# Tuning a nanobody against a MIP18 family-like protein

The target is a MIP18 family-like domain-containing protein from Bacteroidota: MDTEEMKILEMLKKVIDPELMVNIIDLGLVYGATFDAAGRQIDVALTLTSPGCPMGGIIIEDAQQTLESNYPGFNVNINLVWEPAWSIERLSAKGKAELGFS

The starting nanobody is: EVQLVESGGGLVQPGGSLRLSCAASGFTFSRYLMAWFRQAPGKEREGVSGIHSALRLTYYADSVKGRFTISSDNAKNTVYLQMNSLRPEDTAVYYCARLLRLGGDVFDESSYQYWGKGTLVTVSS

In silico complex, binder last:
Amino acid sequence: MDTEEMKILEMLKKVIDPELMVNIIDLGLVYGATFDAAGRQIDVALTLTSPGCPMGGIIIEDAQQTLESNYPGFNVNINLVWEPAWSIERLSAKGKAELGFS
Amino acid sequence: EVQLVESGGGLVQPGGSLRLSCAASGFTFSRYLMAWFRQAPGKEREGVSGIHSALRLTYYADSVKGRFTISSDNAKNTVYLQMNSLRPEDTAVYYCARLLRLGGDVFDESSYQYWGKGTLVTVSS
């Protein structure tokens, strides 16, 4: 993962799941990001805690707008994915602490 | 300049296999969602399979799941479609395409800007 991809992941920490009140990086919802400067392209692989999550559209829109604000003129695609399925093992240490999983 | 060149089409009997290739140039293809579409005579073009190599994402239309496998070789800048258990209804011109902007359905052809010229697959006894 390159330096710009790491910056993208850091920016996405500002995107909060409004149901859980934890950012999507600490929830482990972001499976990856790619950056292509020449093509002005950012792609993100994003999942949700369940397929029925009612906040999914809000999270996707927030992630989209966060990256578009930081990369004017870039084409940003948020790819909603379900494989591998999200599980609690994907929480960061901070995410576990915030949700009370010690 | 972005170019996509399909190859590997041909005539095959029902139950047979073919492997299609899409050679990409002019961009780092692994950082883009690439897809195969097909168009049978008298029908609208439909999505078949998609891949985002760097994100390790793959997509399949329900009609091809379990029979077709999409893959890539990043060193060769090439996407492959392995087609097994072919049926007469798989007869079509197969196109390789690169996504411009995701609009919700990965197989919405209006979301793709760059297209190859296609390669013909005929499944007939």

Residues are numbered sequentially along each chain, not by an antibody scheme. The structures and binding effects described here, however plausible, are computed rather than measured.

The site is a set of beta strands with neighboring helices. Here the target offers small or nonpolar residues (G32, A33, A45, V81), acids (D36, D43, E68) and a row of asparagines (N75, N77, N79).

All three binding loops of the starting nanobody take part. In CDR1, R31 and Y32 meet target D36. In CDR2, H52 hydrogen bonds to target D43, while L55 and L57 lie against the strands. In CDR3, L100, R101 and L102 run along the target's asparagines, and R101 forms a salt bridge with target E68.

## L to G at position 102

The first design changes L to G at position 102, and predicted affinity rises sharply. The leucine rests against target N77 and N79, with a backbone hydrogen bond to N77. Glycine gives up that packing but keeps the bond, and adds backbone hydrogen bonds to target Q64 and the main chain of target I78.

Removing the side chain probably lets CDR3 settle against the target strand. Other contacts shift too: the binder loses its hydrogen bonds to target N75, while its Y59 gains one to the backbone of target L80. This design becomes the current lead.

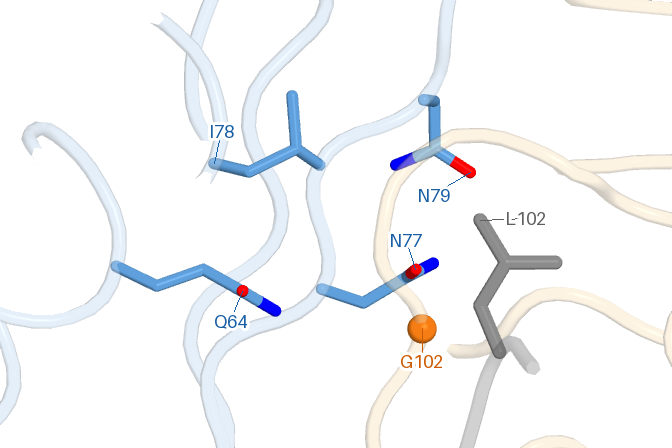
L to G at position 102, with the old side chain in gray, the new residue in orange and target Q64, N77, I78 and N79 in blue. Each close-up shows one of several predicted models, with close polar atoms joined by dashes; some don't hold up in repeat predictions, and the text doesn't count them.

## L to Y at position 55

With L to Y at position 55, predicted affinity falls steeply. In the current lead, this leucine covers target G32, A33, T34, D43 and A45. The variant cannot be placed reliably on the target, so its contacts are unknown, but a large aromatic ring may not fit this patch.

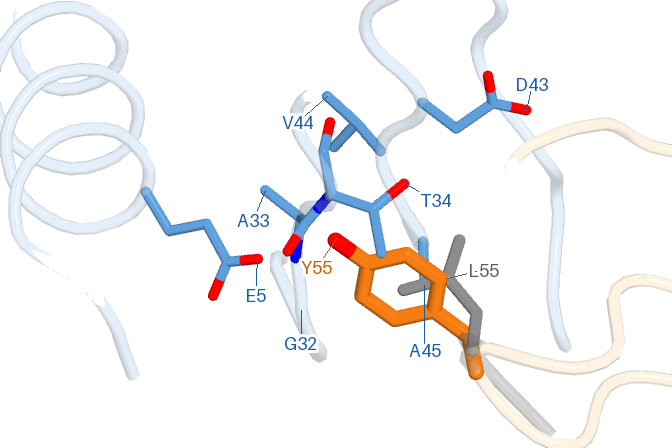
L to Y at position 55, overlaid on the earlier pose beside target G32, A33, T34, D43 and A45.

## Y to D at position 32 and G to D at position 102

Combining Y to D at position 32 with G to D at position 102 brings a large decrease in predicted affinity. No dependable binding pose emerges. The binder's Y32 normally hydrogen bonds to target D36 and also leans on target Q41. An aspartate there could repel D36, and one at 102 could crowd the backbone contacts, so either may be responsible.

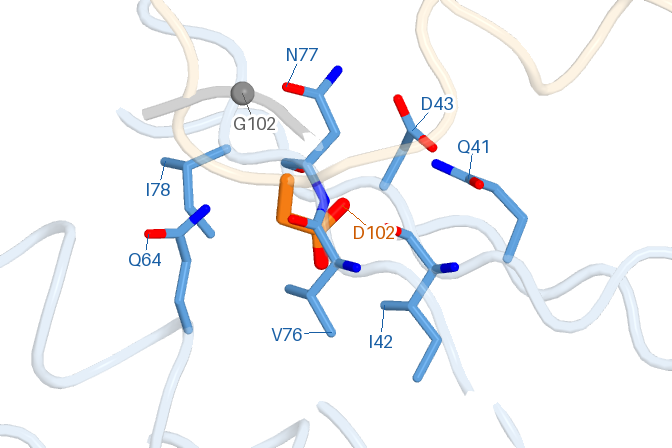
G to D at position 102, overlaid on the earlier pose near target Q64, N77 and I78.

## L to I at position 55

Next comes L to I at position 55, for which predicted affinity decreases greatly. The model finds no convincing arrangement for the complex. Isoleucine matches leucine in size and greasiness but branches closer to the backbone, which suggests that the patch around target A33 and A45 is sensitive to shape.

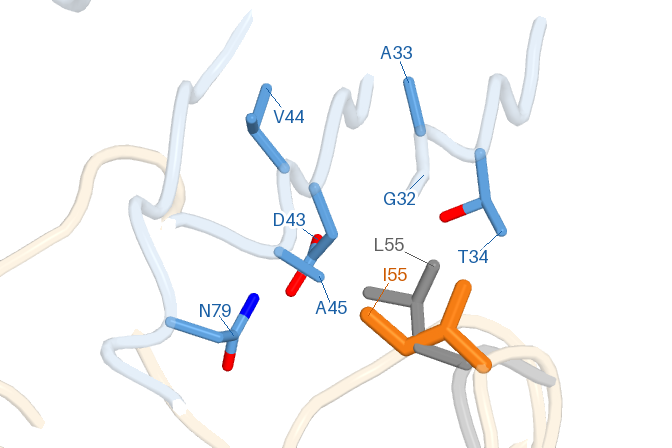
L to I at position 55, superimposed on the earlier pose with target G32, A33, T34, D43 and A45.

## L to N at position 99

Changing L to N at position 99 increases predicted affinity. The leucine sits against target N77, whereas the asparagine only grazes it, so the contacts do not explain the gain. A smaller, polar side chain may simply suit these polar surroundings. The current lead now carries N99 and G102.

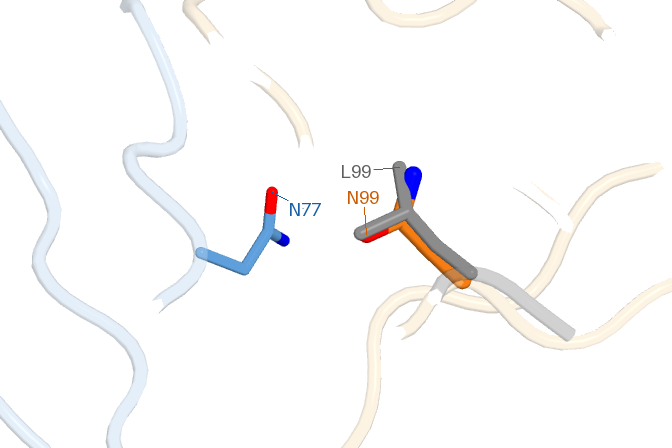
L to N at position 99, next to target N77.

## Y to W at position 59 and G to K at position 103

This design pairs Y to W at position 59 with G to K at position 103, and predicted affinity falls markedly. Tryptophan keeps tyrosine's hydrogen bond to the backbone of target L80 and adds packing against target N79 and V81. Lysine forms a salt bridge with target E61, where glycine makes little contact at all.

Against these apparent gains, the binder's L57 loses its contact with target N79. That hardly accounts for so large a fall, and the pair is not kept.

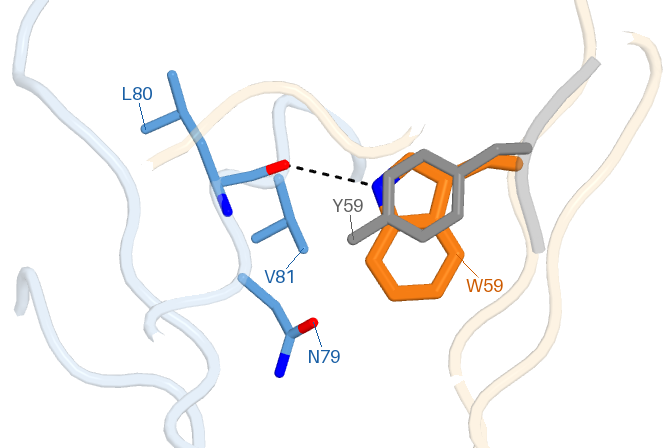
Y to W at position 59, with target N79, L80 and V81.

## L to I at position 57 and Y to W at position 59

When L to I at position 57 accompanies Y to W at position 59, predicted affinity falls far below that of the current lead. Residue 57 stays on target V81 and trades target N79 for A45. The tryptophan has no stable contact, so tyrosine's bond to target L80 is gone. W59 is common to this design and the previous one, making it a suspect, though it is not tested alone.

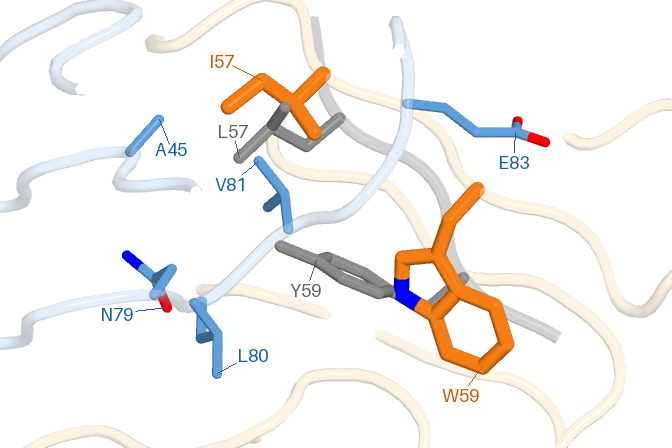
L to I at position 57 and Y to W at position 59, with target A45, N79, L80 and V81.

## R to F at position 101 and G to H at position 103

Two CDR3 substitutions, R to F at position 101 and G to H at position 103, together decrease predicted affinity by a wide margin. The binding pose is uncertain. Phenylalanine cannot replace arginine's salt bridge with target E68, which is a likely cost, but its effect cannot be separated from that of the histidine.

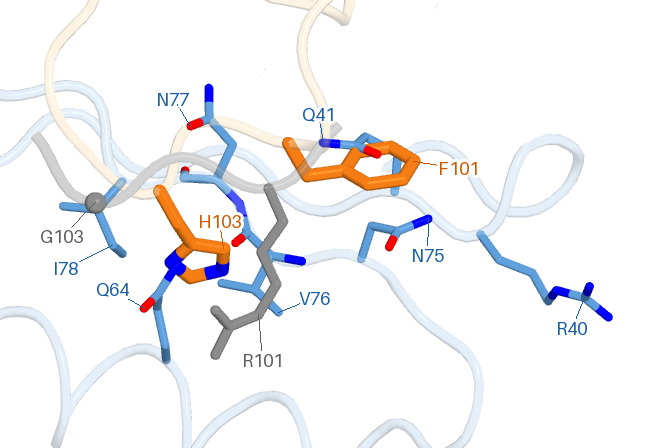
R to F at position 101 and G to H at position 103, overlaid on the earlier pose near target Q64, N75, N77 and I78.

## L to Y at position 33 and G to E at position 102

With L to Y at position 33 and G to E at position 102, predicted affinity falls heavily, and no trustworthy complex is found. The binder's L33 only skims target D43, N77 and N79, while its G102 pairs with the backbone of target I78. Both replacements add bulk and might hold the binder away from the strands.

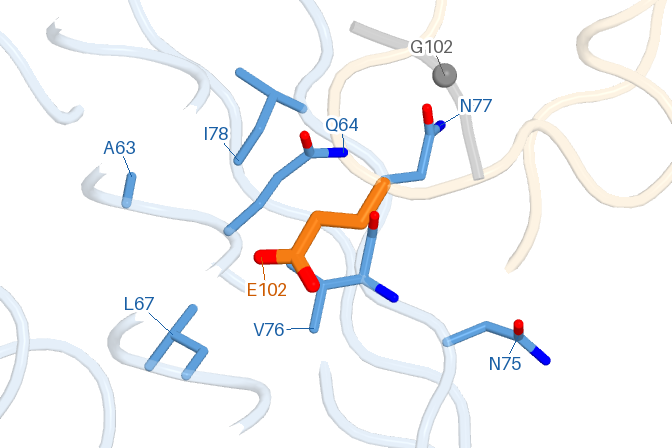
G to E at position 102, superimposed on the earlier pose among target Q64, L67, V76, N77 and I78.

## Y to I at position 59 and G to I at position 104

The next design makes Y to I at position 59 and G to I at position 104. Predicted affinity decreases sharply, and the pose is unresolved. Both original residues hydrogen bond to the target's backbone, Y59 at target L80 and G104 at target I78. Isoleucine's side chain cannot stand in for the tyrosine hydroxyl, and at 104 it may restrict a loop shape that glycine allows.

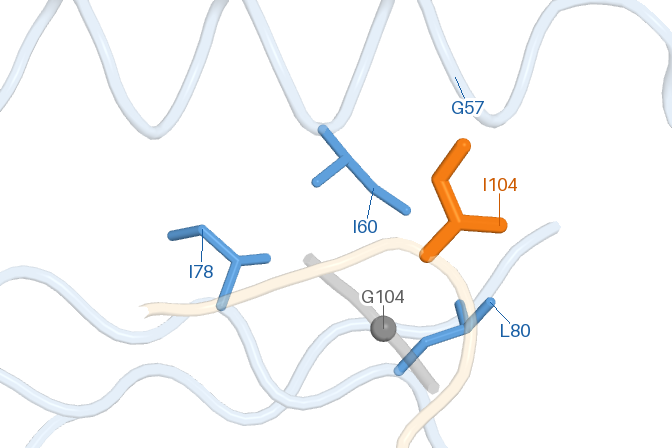
G to I at position 104, with target G57, I60, I78 and L80.

## L to I at position 57 and G to K at position 103

Putting L to I at position 57 together with G to K at position 103 makes predicted affinity rise. Isoleucine retains leucine's contacts with target N79 and V81 and also reaches target A45. Where glycine merely brushes the surface, lysine forms a salt bridge with target E61 and a hydrogen bond to target Q64, a sensible match for an acidic helix.

Neither substitution can take sole credit. Each fares badly alongside W59, which strengthens the inference that tryptophan is the problem in those designs. I57 and K103 join N99 and G102 in the current lead.

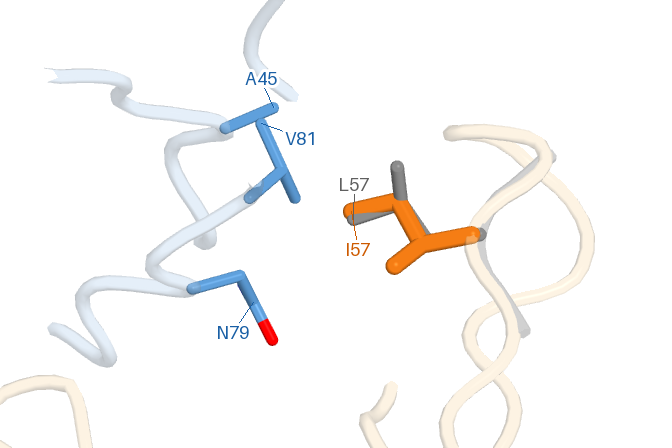
L to I at position 57, with target A45, N79 and V81.

## L to Y at position 100

After L to Y at position 100, predicted affinity is essentially unchanged. Both residues lie against target N75 and hydrogen bond through their backbone to target Q41. The ring seems to be tolerated without adding anything, and the current lead keeps its leucine.

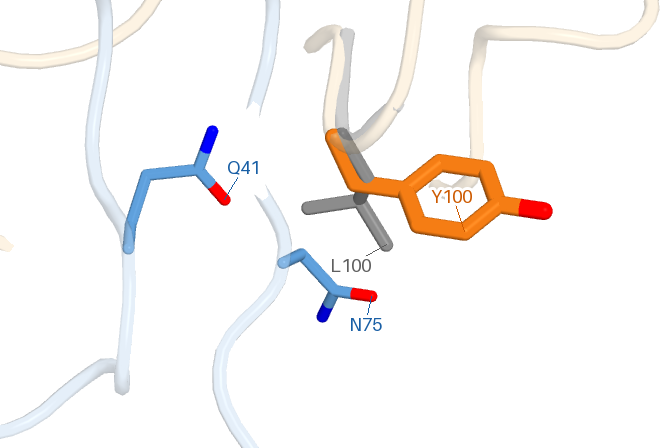
L to Y at position 100, beside target Q41 and N75.

## L to M at position 33

Substituting L to M at position 33 produces a steep fall in predicted affinity. Either side chain makes only glancing contact with target D43, N77 and N79. The losses appear elsewhere: binder Y32 no longer packs against target D36, H52 leaves target T34, and R101 loses a hydrogen bond to target Q64. L33 may therefore help position the surrounding loops.

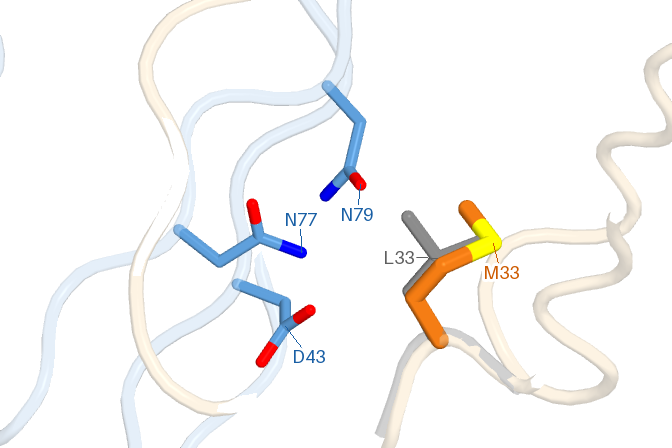
L to M at position 33, with target D43, N77 and N79.

## L to M at position 100 and G to Q at position 102

For L to M at position 100 plus G to Q at position 102, predicted affinity decreases greatly. Residue 100 loses its backbone bond to target Q41 and its packing against target N75. Residue 102 still bonds to target N77, but no longer to target Q64 or I78. CDR3 appears to sit less snugly, although either substitution could be the cause.

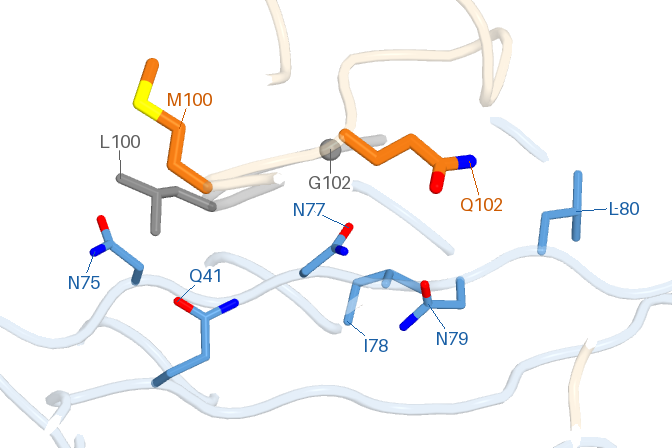
L to M at position 100 and G to Q at position 102, with target Q41, N75, N77 and I78.

## G to A at position 102

On its own, G to A at position 102 makes predicted affinity fall sharply. Alanine preserves the backbone bonds to target N77 and I78, but both it and the binder's K103 lack the current lead's hydrogen bonds to target Q64. Since only a methyl group is added, this position seems to need glycine's small size or its backbone freedom.

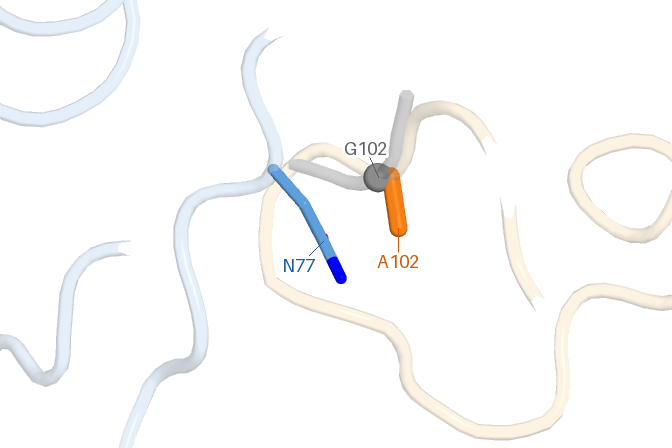
G to A at position 102, next to target N77.

## L to V at position 55

With L to V at position 55, predicted affinity shows a large decrease, and the model cannot settle on a pose. Valine is shorter than leucine and branches near the backbone, so it probably cannot cover the same patch between target G32 and A45. As with tyrosine and isoleucine, a mismatch in shape is the likely explanation.

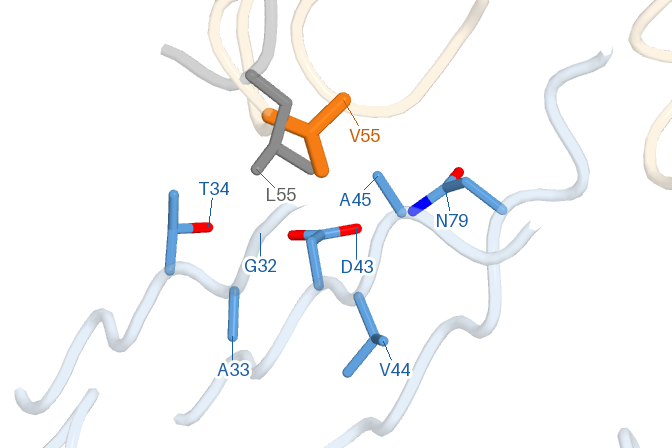
L to V at position 55, overlaid on the earlier pose with target G32, A33, T34, D43 and A45.

## The final design

The best design overall carries L to I at position 57, L to N at position 99, L to G at position 102 and G to K at position 103. Its predicted affinity is far above that of the starting nanobody, and its interface is modelled with confidence.

Its sequence is: EVQLVESGGGLVQPGGSLRLSCAASGFTFSRYLMAWFRQAPGKEREGVSGIHSALRITYYADSVKGRFTISSDNAKNTVYLQMNSLRPEDTAVYYCARNLRGKGDVFDESSYQYWGKGTLVTVSS

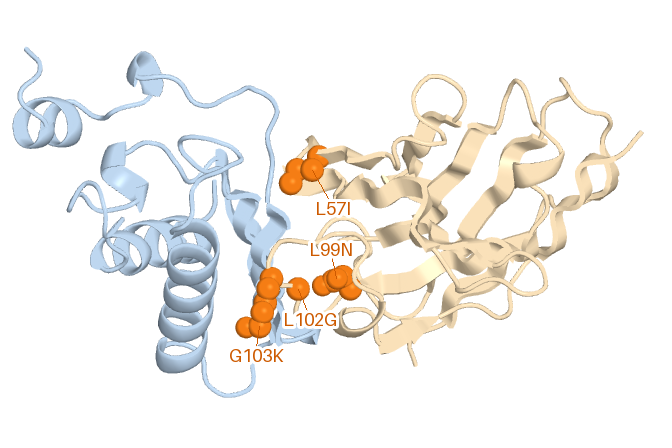
The final complex, with the target in pale blue, the binder in pale orange and the side chains that differ from the start as orange spheres.

## What this target wants from a binder

The predictions favor a CDR3 that binds closely through its backbone, with G102 and G104 pairing with the main chain of target I78. Glycine at 102 is the clearest preference, since every design with another residue there does much worse. Positive side chains on either side, R101 and K103, complement target E68 and E61. Asparagine is preferred to leucine at 99, and position 100 accepts leucine or tyrosine.

In CDR2, the predictions favor leucine specifically at 55, an aliphatic side chain at 57 over target A45 and V81, and tyrosine at 59 to reach the backbone of target L80. The binder's R31, Y32 and H52 supply polar contacts around target D36 and D43, though none is varied alone.

The changes to avoid are any side chain at 102, a different shape at 55, methionine at 33 and probably tryptophan at 59. On this surface, even a conservative substitution can cost a great deal of predicted affinity.